Client: The target is a lipocalin-like domain-containing protein from Flavobacteriaceae, and the site lies mostly on its strands, with a few loop residues.

The target sequence is: MKKAWLLIVIFSTVSCGDTVQSEDLEYLDGYWEISEVEMPDGQTREYKASTTVDYISLDGREGYRKKVQPSLSGTYTTSDDAVSLTITEKEGVFYINYQEAGNNWSERITILQPGTLEVVNEEQVVYRYKRYEPINIQ

My starting binder is a nanobody: EVQLVESGGGLVQTGGSLRLSCTASGSTFRYYIMGWYRQVPGTQYELVAGISINGNTKYEDSVKGRFTISRDNAKNTLYLQMNSLKPEDTGMYYCAGAFYRYNPESWGQGTQVTVSS

Modelled complex:
Amino acid sequence: MKKAWLLIVIFSTVSCGDTVQSEDLEYLDGYWEISEVEMPDGQTREYKASTTVDYISLDGREGYRKKVQPSLSGTYTTSDDAVSLTITEKEGVFYINYQEAGNNWSERITILQPGTLEVVNEEQVVYRYKRYEPINIQ
Amino acid sequence: EVQLVESGGGLVQTGGSLRLSCTASGSTFRYYIMGWYRQVPGTQYELVAGISINGNTKYEDSVKGRFTISRDNAKNTLYLQMNSLKPEDTGMYYCAGAFYRYNPESWGQGTQVTVSS
């Protein structure tokens, strides 16, 4: 049976790049800055300068998210208002489920790479983040 | 760009009530995380009450149980019901919106609330 001779030739440099895998979840950990917000009607808001950074700490499928404000000196202002989160999987799709003061909401993870995070909320708003690398040197 | 216009401020005695309204222009109001902010003289604005795009609310501790934030997306309008007002509630109140977290990008001009003893 002569299967897939041609298919071997394509070492696709494209993994299933849009499909998030369980091993990719470790990339959530760390600092993210908002890059773009896209509304369901196609309108976008782009963010060029860092104003607020999100910090995610993940231990397995549980963690929290905090809002932090970096400074030019490399110090951060952080709030004590951490939002608890859990990661769930449904039909091969990963969700971030947040809980804060009796409020619950979810975001579907559509892109998760070392430098890129994209999520879609329940209202179909797309949030795109890039990895934030703190600068400690003045 | 959204334009925000507040109304409903005024002078009221301690224990009284006011209802603030904020009307937005444009088609994007429903995607804004909305809030009422007040300015403490000589300091930055503080969030008094906020409401997310899916209706989740949050309040400054000093106003919990007295103030209620709500929104009507069909009317492009944000509300703040202010009950049991105290002199320390006196200030300029601003409607503001953000697409991302409570990082306001659009601000109204403000409405004055004055609570007399």

Consultant: The structures and outcomes I describe are all computed predictions about the interface, not measurements. Numbering runs sequentially along each chain, without an antibody scheme.

Client: Binder F99, in CDR3, rests against target V37, M39 and R45. Should F99L be avoided?

Consultant: No, it boosts predicted binding and becomes the baseline. Leucine keeps M39 and R45, and binder T28 now meets target M39 too. The smaller hydrophobic side chain may let CDR1 settle closer.

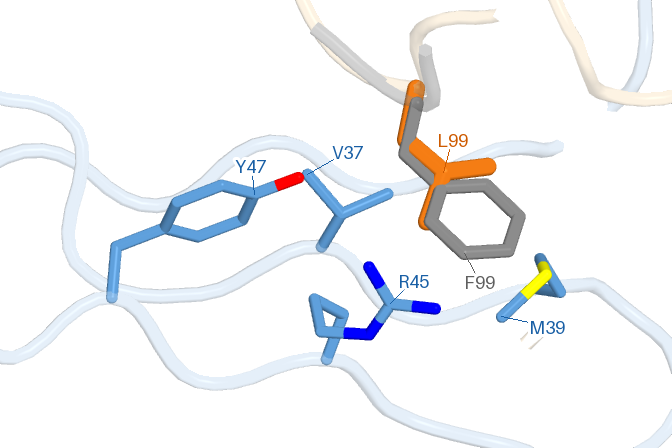
F99L, with the old side chain gray, the new one orange, and target V37, M39, R45 and Y47 blue. The close-ups each come from a single predicted structure, whose polar contacts are dashed; a bond that most other predictions lack is treated as absent in the text.

Client: Binder Y32, in CDR1, only grazes target R45. Does Y32D make the nanobody stickier?

Consultant: No, it is predicted to be far less sticky, with no reliable bound arrangement. That faint contact doesn't explain the loss; perhaps the ring supports the binder's own loops.

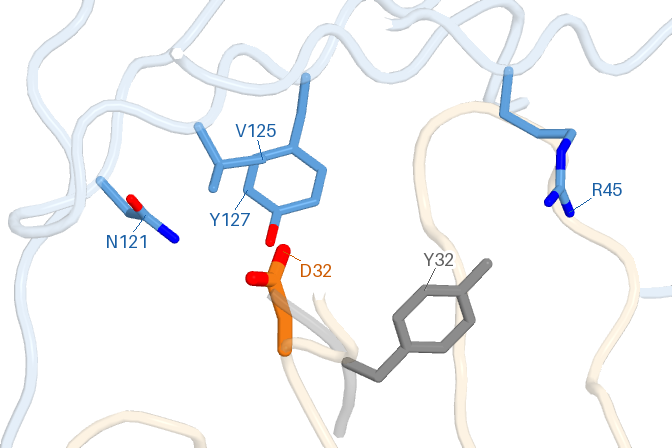
Y32D laid onto the baseline pose, near target R45, N121, V125 and Y127.

Client: In CDR3, Y100 lies against target I34 and Y129 and hydrogen-bonds to D54. Does Y100N make a weaker binder?

Consultant: Yes, far weaker in the prediction, and its placement becomes uncertain. Asparagine can form hydrogen bonds, but probably lacks the reach and broad surface of the ring.

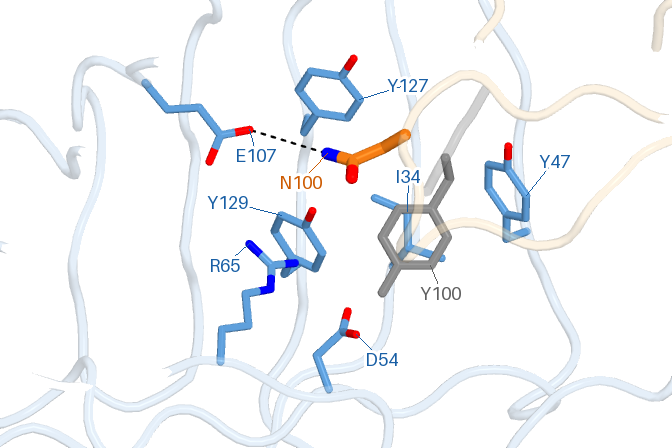
Y100N with target I34, Y47, D54 and Y129.

Client: T28, in CDR1, leans on target M39. Where does T28A stand relative to the baseline?

Consultant: Behind it in predicted binding. Alanine only brushes target M39 and Q43, suggesting that threonine's extra bulk provides useful packing.

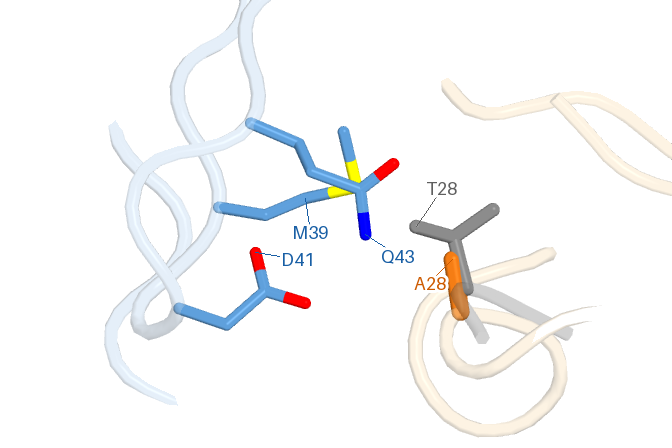
T28A beside target M39, D41 and Q43.

Client: Y31, also in CDR1, nestles against target M39, P40 and V125. Should Y31S be avoided?

Consultant: Yes, predicted binding drops sharply, and no dependable complex emerges. Serine is probably too small and polar to cover this hydrophobic patch.

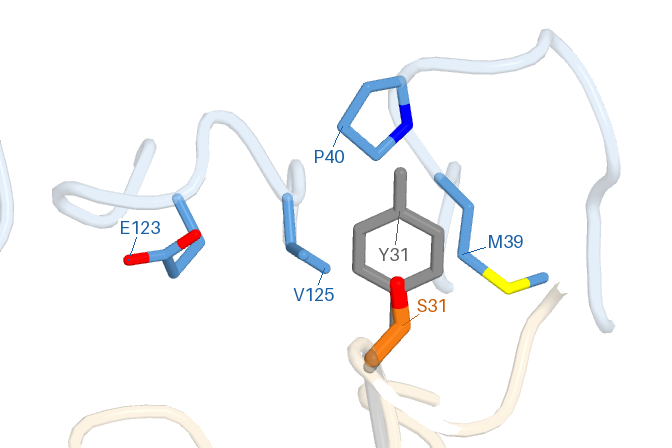
Y31S overlaid on the baseline pose, with target M39, P40 and V125.

Client: E105, in CDR3, forms a salt bridge with target R45, and both touches and hydrogen-bonds to target Y47. Does E105Q make the binder stickier?

Consultant: No, much less sticky, as modelled. Glutamine rests against R45, but the salt bridge and the Y47 contacts are gone. Since the two side chains are similar in size, the negative charge seems to be what matters.

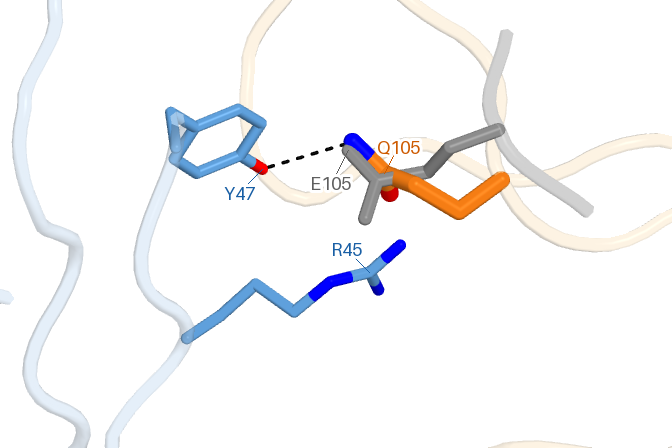
E105Q with target R45 and Y47.

Client: The baseline's L99 contacts target M39 and R45. Does L99I weaken binding?

Consultant: Yes, the computed loss is large. Isoleucine meets target V37 and M39 and makes a backbone hydrogen bond to Y127, but leaves R45. Binder R101 now touches target W105, moving away from the like-charged R65 but losing its salt bridge to D54. Binder N103 also loses its hydrogen bond to target K67. Branching nearer the backbone may shift CDR3 enough to disturb these neighbours.

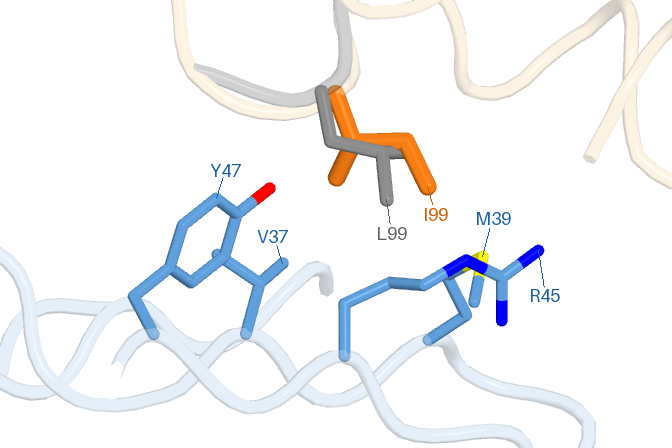
L99I among target V37, M39, R45 and Y47.

Client: Back at binder Y32, with its light touch on target R45, where does the Y32S design stand?

Consultant: Far behind the baseline in expected binding, with no trustworthy placement. Neutral serine fares like aspartate, so losing tyrosine is a likelier cause than adding charge.

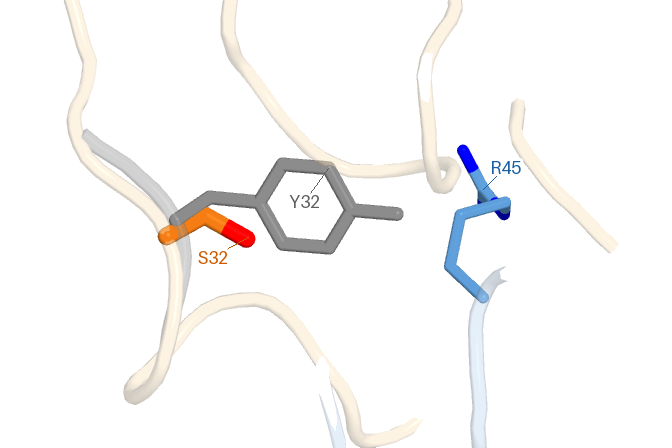
Y32S laid onto the baseline pose beside target R45.

Client: Should L99R be avoided, given that the binder's leucine sits against target M39 and R45?

Consultant: Yes, predicted binding falls steeply, and the binding position is unresolved. Arginine would bring a positive charge onto a largely hydrophobic patch beside R45, which probably repels it.

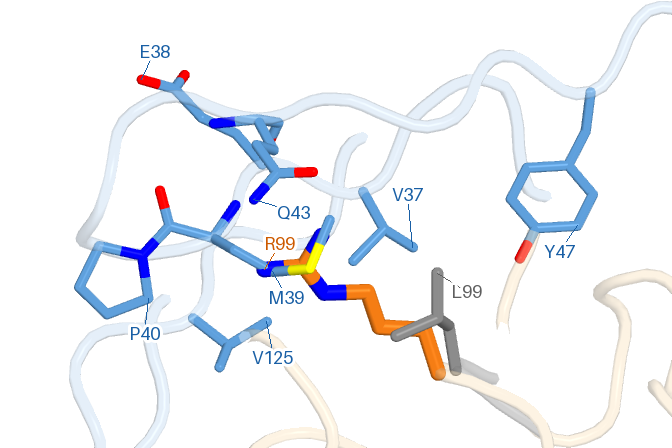
L99R overlaid on the baseline pose, near target V37, M39, Q43 and Y47.

Client: Y100F removes the hydroxyl from the binder tyrosine that contacts target I34, Y129 and D54. Is that design stickier?

Consultant: No, it is expected to be far less sticky. The ring keeps I34 and trades Y129 for target Y127, but the D54 hydrogen bond disappears, as does the one from binder N103 to target K67. Together with Y100N, this suggests the position needs both ring and hydroxyl.

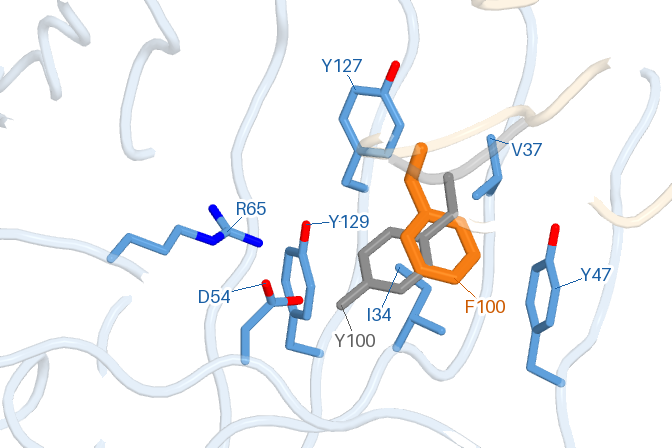
Y100F with target I34, D54, Y127 and Y129.

Client: S27, in CDR1, just skims target D41 and Q43. Does S27T make a weaker binder?

Consultant: Yes, much weaker by prediction, with no convincing fit to the target. Such slight contacts don't explain why one added methyl group costs so much.

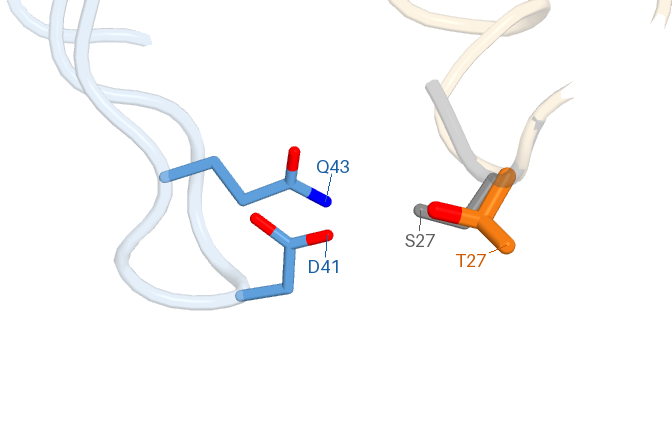
S27T laid onto the baseline pose beside target D41 and Q43.

Client: I53, in CDR2, presses against target E123. Where does I53S stand against the baseline?

Consultant: Ahead in predicted binding, so F99L/I53S is the new baseline. Serine makes only glancing contact with target N121 and E123. A small polar residue may suit this acidic loop better than a bulky hydrophobic one.

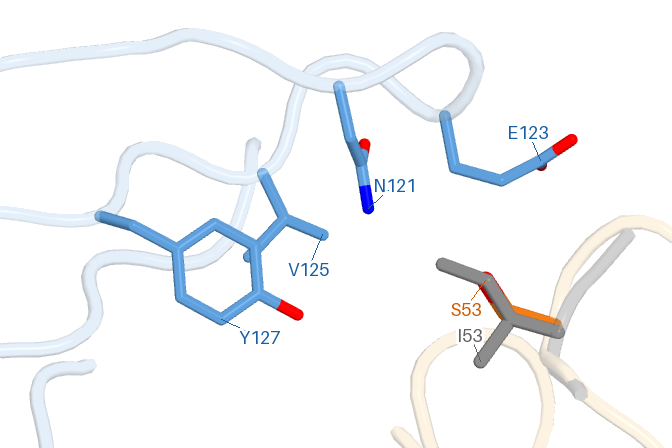
I53S near target N121, E123, V125 and Y127.

Client: On this baseline, binder Y31 still covers target M39, P40 and V125. Should Y31S be avoided here?

Consultant: Yes, modelled binding again drops heavily, leaving no reliable pose. The CDR2 edit apparently cannot make up for the missing ring.

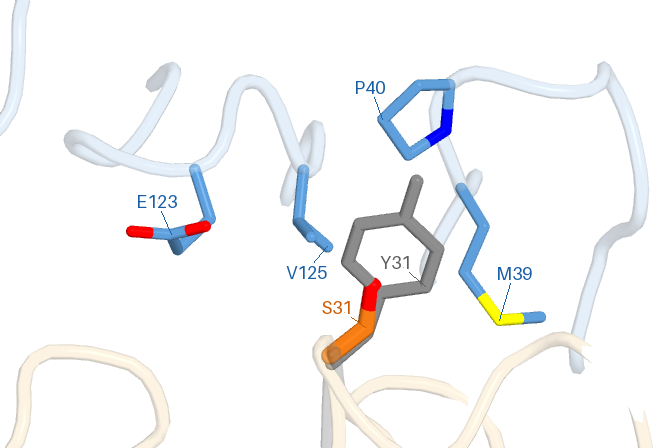
Y31S overlaid on the F99L/I53S pose, with target M39, P40 and V125.

Client: Y31L puts leucine in place of the tyrosine on those same three target residues. Does it make the binder stickier?

Consultant: No, the prediction is far less sticky, and the complex is poorly defined. Hydrophobic character alone seems insufficient; tyrosine's flat shape, reach or hydroxyl may be needed.

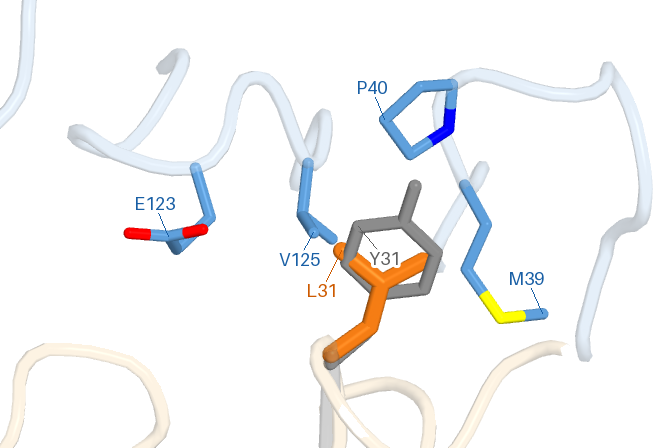
Y31L laid onto the baseline pose, with target M39, P40 and V125.

Client: E105K reverses the charge of the binder glutamate that pairs with target R45 and hydrogen-bonds to Y47. Does it weaken binding?

Consultant: Yes, predicted binding is far weaker, with no credible docking position. Lysine probably repels R45, consistent with E105Q in pointing to a need for negative charge.

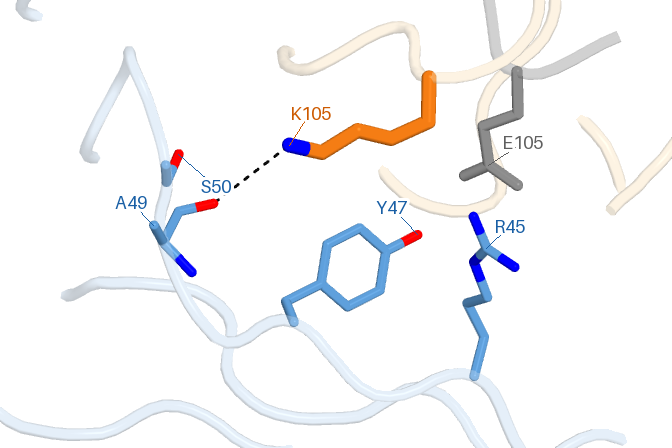
E105K with target R45, Y47, A49 and S50.

Client: Which design is best overall?

Consultant: F99L/I53S, which is predicted to bind far better than the start and has a confidently modelled interface.

Its sequence is: EVQLVESGGGLVQTGGSLRLSCTASGSTFRYYIMGWYRQVPGTQYELVAGISSNGNTKYEDSVKGRFTISRDNAKNTLYLQMNSLKPEDTGMYYCAGALYRYNPESWGQGTQVTVSS

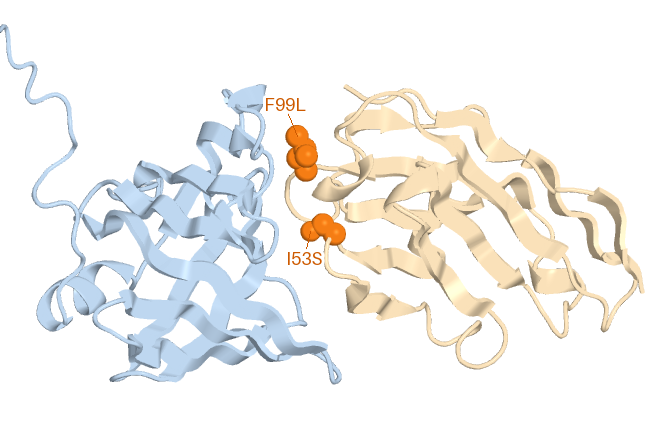
The whole final complex, with the target pale blue, the binder pale orange, and the F99L/I53S side chains as orange spheres.

Client: What does this target want from a binder?

Consultant: The predictions favor hydrophobic packing around target M39, supplied by binder T28, Y31 and L99. Shape matters at 99, where leucine beats phenylalanine, isoleucine and arginine. In CDR3 they also favor tyrosine at 100, with its ring against target I34, Y47 and Y129 and a hydrogen bond to D54, and glutamate at 105, facing target R45 and Y47. At binder 53, small polar serine is preferred to isoleucine.

The final model also has salt bridges from binder R30 to target E123 and binder R101 to target D54, plus hydrogen bonds from CDR2 to target N103, N104 and E122, though no edit tests these directly.

The predictions argue against replacing the binder's tyrosines at 31, 32 and 100, trimming T28, or removing the negative charge at 105. They also warn against assuming that a lightly touching residue is free to change: binder S27 and Y32 hardly meet the target, yet each edit there carries a large predicted cost.